Client: My target is an SMI1/KNR4 family protein from Bacteroidales.

Its sequence is: MESNINISSCKYEEFTGLKLQGSNWELNLRLSKEDIQTLHKGIKEADWSERKSIKAGATCLSVPIYWNYEEKNNIVCIILGEDDECWDVGFVISFSDFERIITTLIE

My starting design is an 84-residue minibinder: GVEAFRNAAVKLRIPLEAYRRLEPFLEAMRRQGRVEFYPELVSPDTVAVYIKMFPYDAEAVRELNRGEVVRVEAAPGVVPFARR

Structure prediction before any mutation:
Amino acid sequence: MESNINISSCKYEEFTGLKLQGSNWELNLRLSKEDIQTLHKGIKEADWSERKSIKAGATCLSVPIYWNYEEKNNIVCIILGEDDECWDVGFVISFSDFERIITTLIE
Amino acid sequence: GVEAFRNAAVKLRIPLEAYRRLEPFLEAMRRQGRVEFYPELVSPDTVAVYIKMFPYDAEAVRELNRGEVVRVEAAPGVVPFARR
Repeated sequence: MESNINISSCKYEEFTGLKLQGSNWELNLRLSKEDIQTLHKGIKEADWSERKSIKAGATCLSVPIYWNYEEKNNIVCIILGEDDECWDVGFVISFSDFERIITTLIE
Repeated sequence: GVEAFRNAAVKLRIPLEAYRRLEPFLEAMRRQGRVEFYPELVSPDTVAVYIKMFPYDAEAVRELNRGEVVRVEAAPGVVPFARR
């Protein structure tokens, strides 16, 4: 698991670009205003136990992104693929880093 | 910035041994039209990999992978999808 990742963003007309950097990896995502609201509500309403994942964001080629909370280990898995059961690549971050991502996106 | 958001969704800089374990999964995905990847040896024991991911028909892939989803940690914090 990676902790204390670097988080940066850039706002464009139609989306916010989000760059996440761990020690050995970099992930580049695009999030609409609605995607950001969806992630923000997910954390605020705090009912991840009944949900498998939250769909929010995509890659530059429109591959969708899912965010899956695992309560046992208090981690978030960022899943890249066409759905949360048929995905290609996943990244594991701490829940605290996920909170930092949300803070970055809503500022 | 903008260039990074247009060209590669995922960039890795990992040990050569980790890349050797990851490469078969990247190649399998490439044969299915789901990724392109560009490895470069940047030191004797470190590989940089740029990965482009492409949309695909999830229903068709799910039928091929029915009941057999394997999670493999190919590098710290990276979990590739693998067909058994």

Where does it sit on the target?

Consultant: It pairs backbone to backbone with two target segments: binder residues 9 to 13 run along target N24 to N28, and binder residues 77 to 81 along target D88 to V92. Binder M53 and F54 cover a hydrophobic patch that includes target L61, V63 and L80. All structures and outcomes here are computed predictions, not measurements.

Client: Is A9→G + R13→K likely to make the binder stickier?

Consultant: No, likely far less sticky. In the starting design, binder A9 and R13 make backbone hydrogen bonds to target N28 and N24 respectively, and A9 rests against target T59. The mutant cannot be placed reliably, so its contacts are unknown. Glycine may loosen this segment, but neither mutation can be blamed alone.

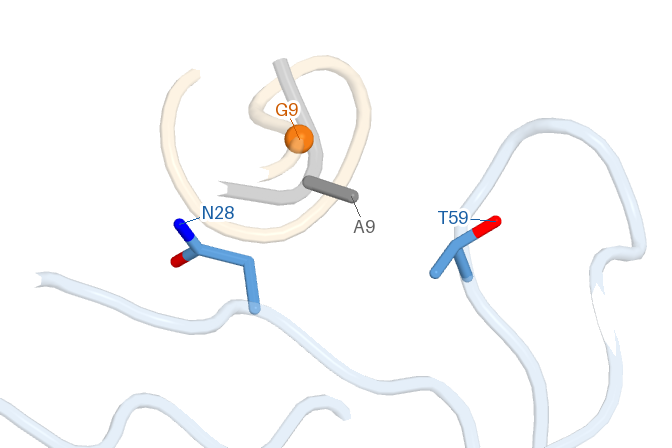
Binder A9→G is shown near target N28 and T59, with the old side chain gray, the new one orange and target residues blue. Only one of the repeated predictions is pictured each time, with dashes for its possible hydrogen bonds; the description keeps to bonds found in a majority of the models.

Client: Does A9→I enhance binding?

Consultant: No, it is predicted to reduce binding sharply. Isoleucine keeps the backbone bond to target N28 and reaches beyond T59 to C60 and L61. However, binder R13 loses one hydrogen bond to target N24, and binder A58 leaves target E82. The branched side chain may be too bulky here, disturbing the fit elsewhere.

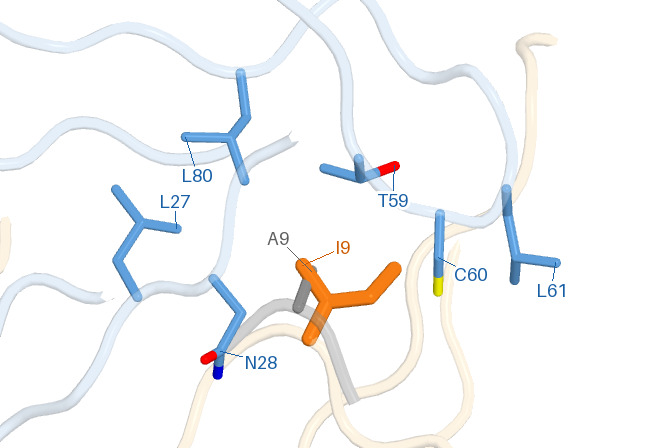
Binder A9→I is shown with target L27, N28, T59, C60, L61 and L80.

Client: Will the target be bound less tightly after R6→Q?

Consultant: No, about equally tightly, by prediction. Neither side chain holds a lasting contact with the target from this binder loop, which may be why the charge is dispensable. Binder A58 again leaves target E82, with no evident cost. The starting design remains the running best.

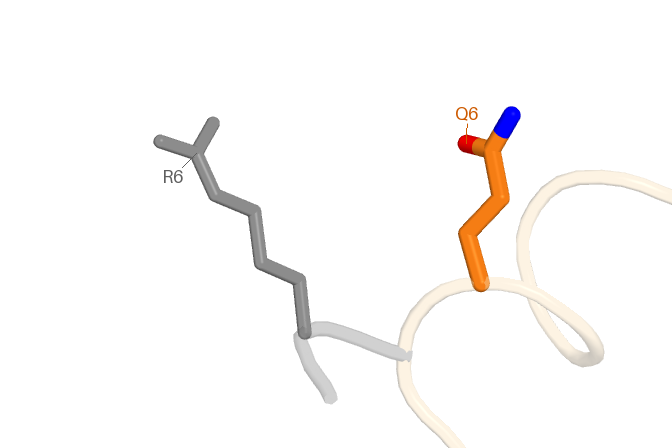
Binder R6→Q is shown with the old binder laid onto the new pose and no target residue close enough to draw.

Client: Suppose someone swaps in N7→H. Is that an upgrade?

Consultant: No, a large predicted downgrade. Binder N7, in the same loop, only grazes target C60, yet the histidine mutant has no trustworthy bound arrangement. So faint a contact does not explain so large a loss.

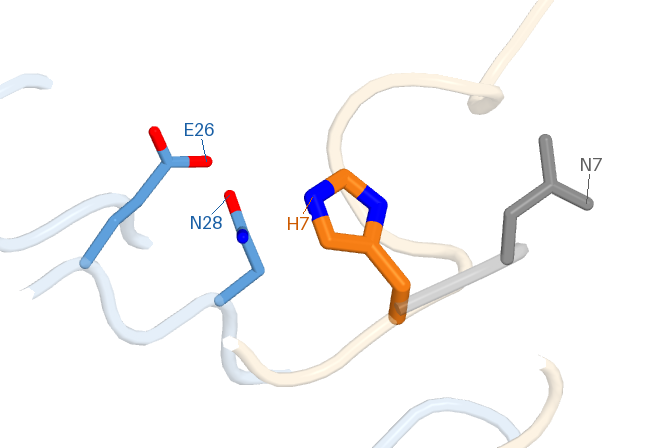
Binder N7→H is shown near target E26 and N28.

Client: Is Y56→I worth synthesizing if my goal is tighter binding?

Consultant: Probably not; predicted binding looks unchanged. The binder's loop tyrosine lies against target E82 and D88 and hydrogen-bonds to both. Isoleucine retains only a backbone bond to E82, while binder A75 picks up target N24. The ring and hydroxyl seem to matter less than their contacts suggest.

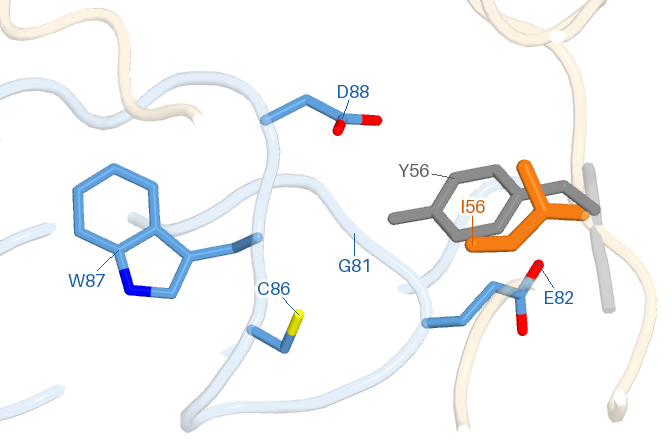
Binder Y56→I is shown with target G81, E82, C86, W87 and D88.

Client: Relative to the running best, would F81→Q raise or lower binding?

Consultant: It is expected to raise it. Binder F81, in the fifth strand, leans on target D88 and pairs with its backbone, whereas glutamine has no persistent contact. The binder shifts, bringing its V72 against target V89, while its R13 and Y56 each give up a hydrogen bond. A polar residue may suit this acidic neighborhood better, though the contacts do not explain the gain. F81→Q is carried forward.

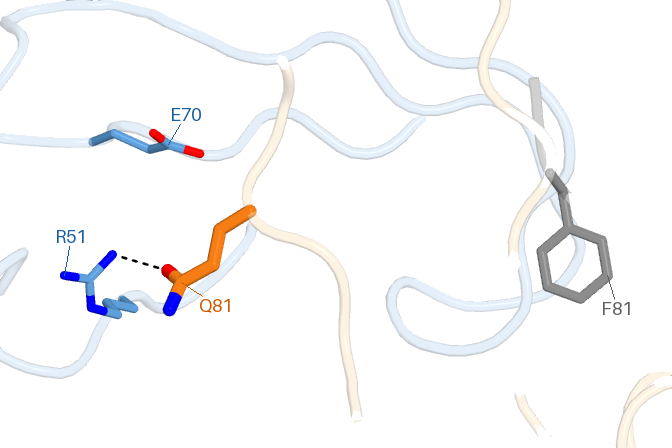
Binder F81→Q is shown near target R51 and E70, with the old binder laid onto the new pose.

Client: Is adding M53→T likely to make it stickier?

Consultant: No, predicted binding is about the same. Methionine reaches from the binder's third strand to target V63, L80 and V89. The shorter threonine keeps V63 and hydrogen-bonds to target T59, while binder R34 adds contacts with target W87 and D88. These gains may offset the lost hydrophobic packing. The running best keeps methionine.

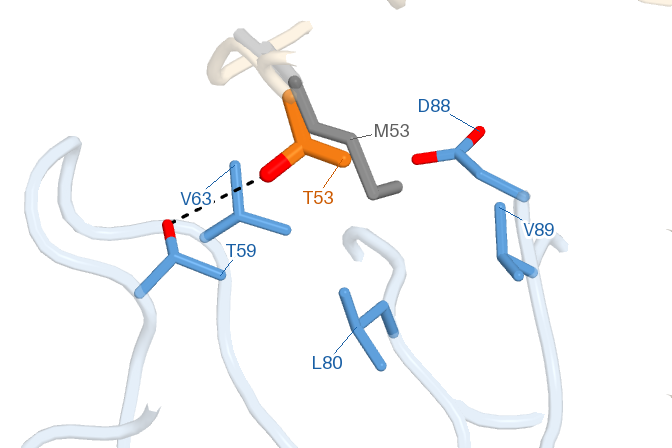
Binder M53→T is shown with target T59, V63, L80, D88 and V89.

Client: Does the P80→F mutant enhance binding?

Consultant: Yes, it enhances modelled binding. Proline in the binder's fifth strand touches target W87; phenylalanine instead settles against target V89. Binder Q81 now bonds to the backbone of target W87, binder V78 meets target W25, and binder R13 regains its bond to target N24, although binder A8 and V72 lose contacts. Proline lacks a backbone NH and fits strands poorly, so phenylalanine plausibly improves the strand while covering a hydrophobic residue. The running best is now P80→F + F81→Q.

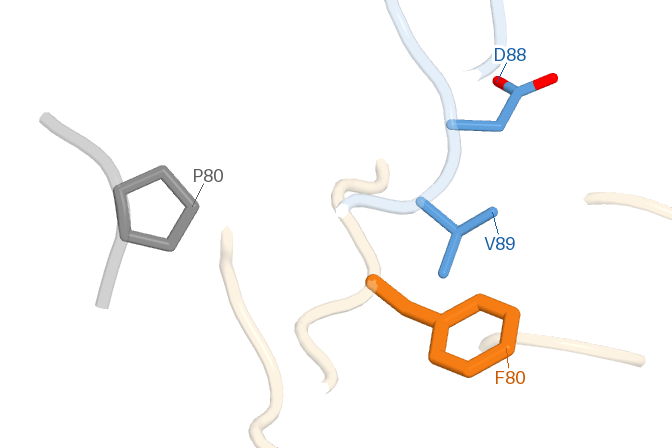
Binder P80→F is shown near target D88 and V89, with the old binder laid onto the new pose.

Client: Will the target be held less tightly after R13→N + A75→L?

Consultant: No, the prediction is an equally tight hold. Asparagine in the binder's first strand preserves the backbone pairing with target N24, trading the other hydrogen bond for packing. Leucine in the fourth strand touches N24, as alanine does, and also target W25. Contacts elsewhere come and go, and the two mutations could be neutral or could cancel. Neither is kept.

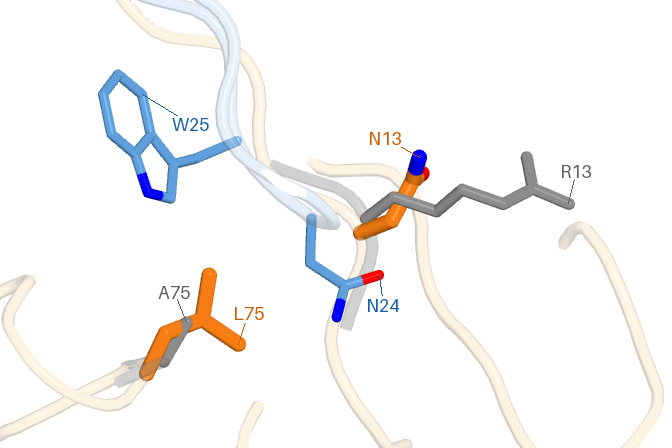
Binder R13→N + A75→L is shown with target N24 and W25.

Client: Would swapping in K11→R be an upgrade?

Consultant: No, more of a wash in the predictions. From the binder's first strand, both residues pair with the backbone of target E26, lie against it and form a salt bridge with it. A new bond from binder Q81 to the backbone of target E85 brings no clear benefit.

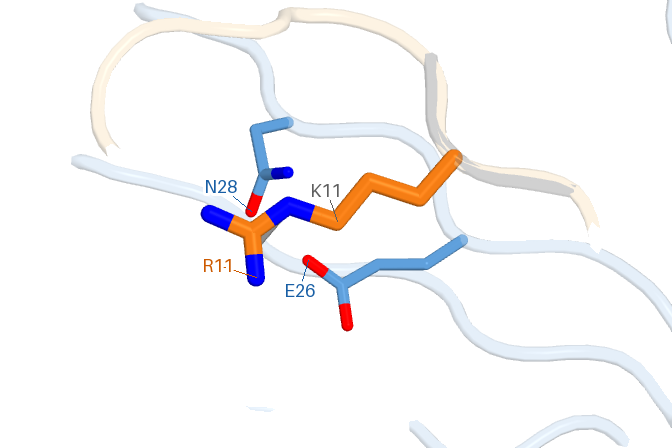
Binder K11→R is shown beside target E26 and N28.

Client: Is L12→Q + A58→L worth making for tighter binding?

Consultant: No, it is predicted to bind far worse. Binder L12, in the first strand, nestles against target W25, while glutamine only brushes W25 and N24. In the binder's second helix, leucine keeps alanine's contacts with target E82 and C86 and adds D83. Losing hydrophobic cover on the tryptophan is a plausible cause, but so is pushing leucine among acidic residues, and this mutant cannot separate them.

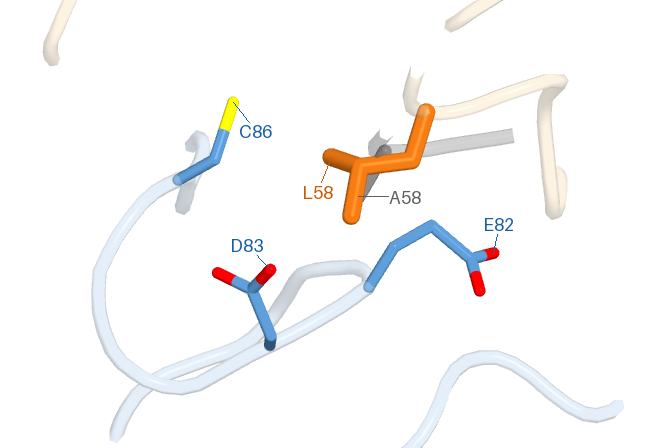
Binder A58→L is shown with target E82, D83 and C86.

Client: Against the running best, would A9→Y raise or lower binding?

Consultant: Lower it, according to the prediction. Tyrosine keeps the backbone pairing with target N28 and adds another bond there, but loses alanine's contact with target T59. Binder A8 takes over T59, and binder F5 meets target G17. Together with the isoleucine result, this suggests that the loop fits best with a small side chain at position 9.

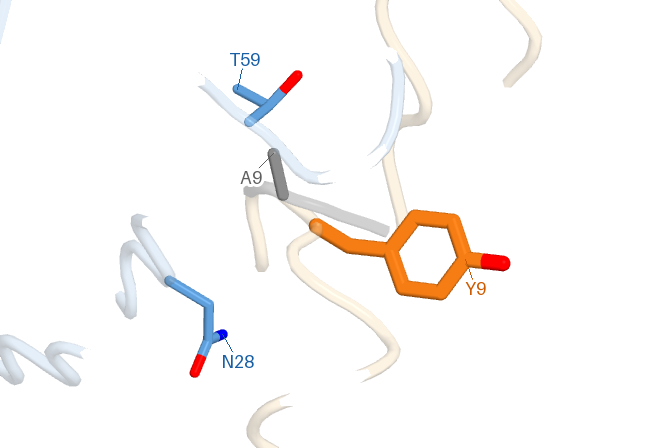
Binder A9→Y is shown near target N28 and T59.

Client: Is K11→A likely to give a stickier binder?

Consultant: No, computed binding is essentially unchanged. Alanine gives up the salt bridge and packing with target E26 but keeps the backbone hydrogen bond. Since lysine, arginine and alanine fare alike, the backbone probably does the work. Salt bridges often add little when water competes for both charges.

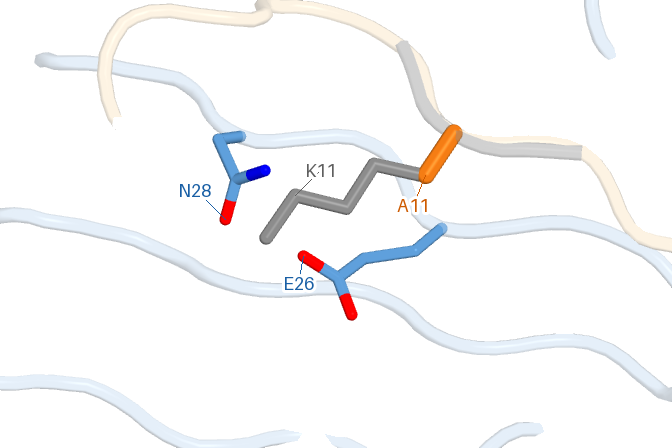
Binder K11→A is shown beside target E26 and N28.

Client: Does L41→R + M53→T enhance binding?

Consultant: Yes, it is predicted to. Position 41, in the binder's second strand, has no sustained target contact with either residue. Binder M53 here sits against target D88 and V89, whereas threonine only skims them and L61, V63 and L80. Binder Q81 gains a bond to the backbone of target E85, while binder A58 leaves target E82 and binder R62 loses its salt bridge to target D83.

These contacts offer no clear explanation. M53→T alone is neutral in the design without P80→F, but that different background prevents crediting L41→R. Both mutations join the running best.

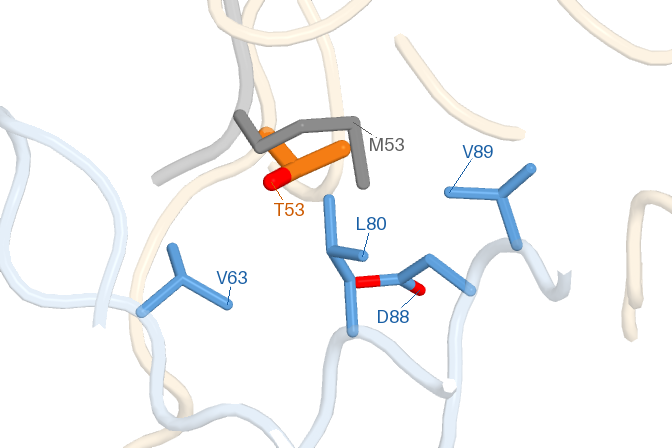
Binder M53→T is shown with target V63, L80, D88 and V89.

Client: Will the target be bound less tightly after R71→M?

Consultant: No, it is expected to be bound about as tightly. Both side chains extend from the binder's fourth strand to lie on target W87, suggesting that a long chain serves with or without a charge. Binder R34 and Y56 gain hydrogen bonds to target W87 and E82 respectively, to little effect. Arginine stays.

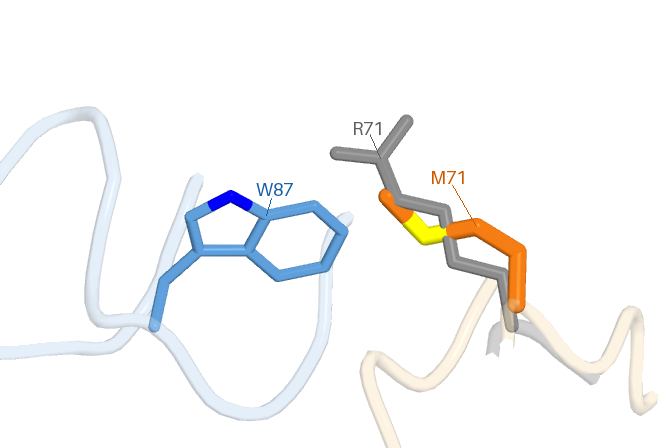
Binder R71→M is shown beside target W87.

Client: Suppose V79→I goes in. Is that an upgrade?

Consultant: No, it is modelled as a wash. Either residue in the binder's fifth strand pairs with the backbone of target G90, and both are branched side chains that suit strands. The extra carbon finds no steady partner, though binder A58 gains a contact with target C86.

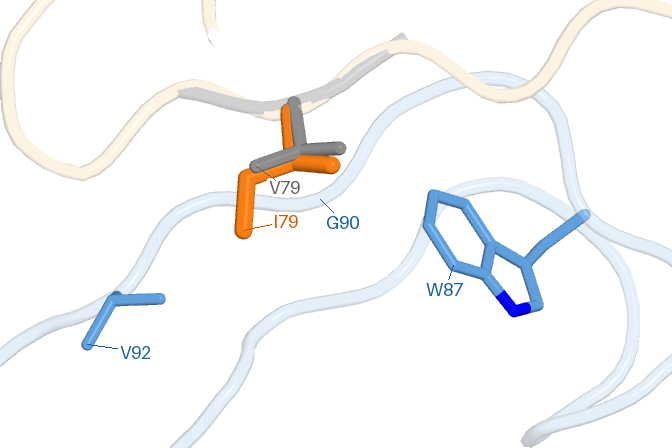
Binder V79→I is shown with target W87, G90 and V92.

Client: Which design comes out best overall?

Consultant: The one carrying L41→R + M53→T + P80→F + F81→Q. It is predicted to bind far better than the start, with a confidently modelled interface.

Its sequence is: GVEAFRNAAVKLRIPLEAYRRLEPFLEAMRRQGRVEFYPERVSPDTVAVYIKTFPYDAEAVRELNRGEVVRVEAAPGVVFQARR

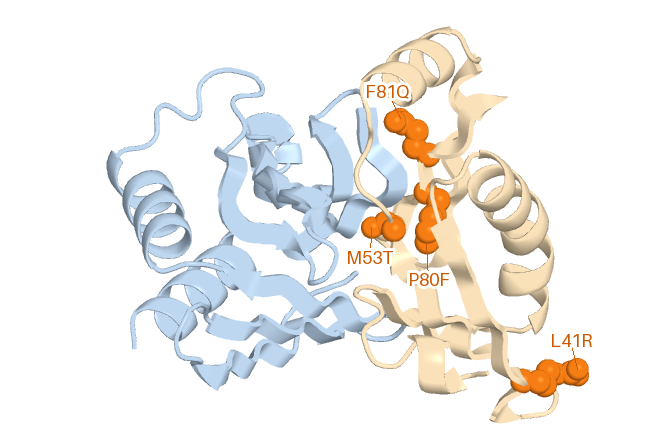
The whole final complex is shown with the target pale blue, the binder pale orange and the side chains that differ from the start as orange spheres.

Client: So what does this target want from a binder?

Consultant: The predictions favor two stretches of backbone pairing supported by hydrophobic side chains. Along target N24 to N28, they favor alanine at binder position 9, with binder V10 against target F91 and binder L12 against target W25. Along target D88 to V92, they favor phenylalanine over proline at binder position 80, covering target V89, and polar glutamine over phenylalanine at 81. In the final complex, that glutamine hydrogen-bonds to the backbone of target E85, W87 and D88. Binder R41 and T53 are favored as a pair.

Binder positions 6, 11, 56, 71 and 79 tolerate the substitutions tried, as do 13 and 75 together, so neither a salt bridge nor extra contacts guarantee a predicted gain. The predictions argue against bulk at binder position 9, histidine at 7, and the combinations A9→G + R13→K and L12→Q + A58→L.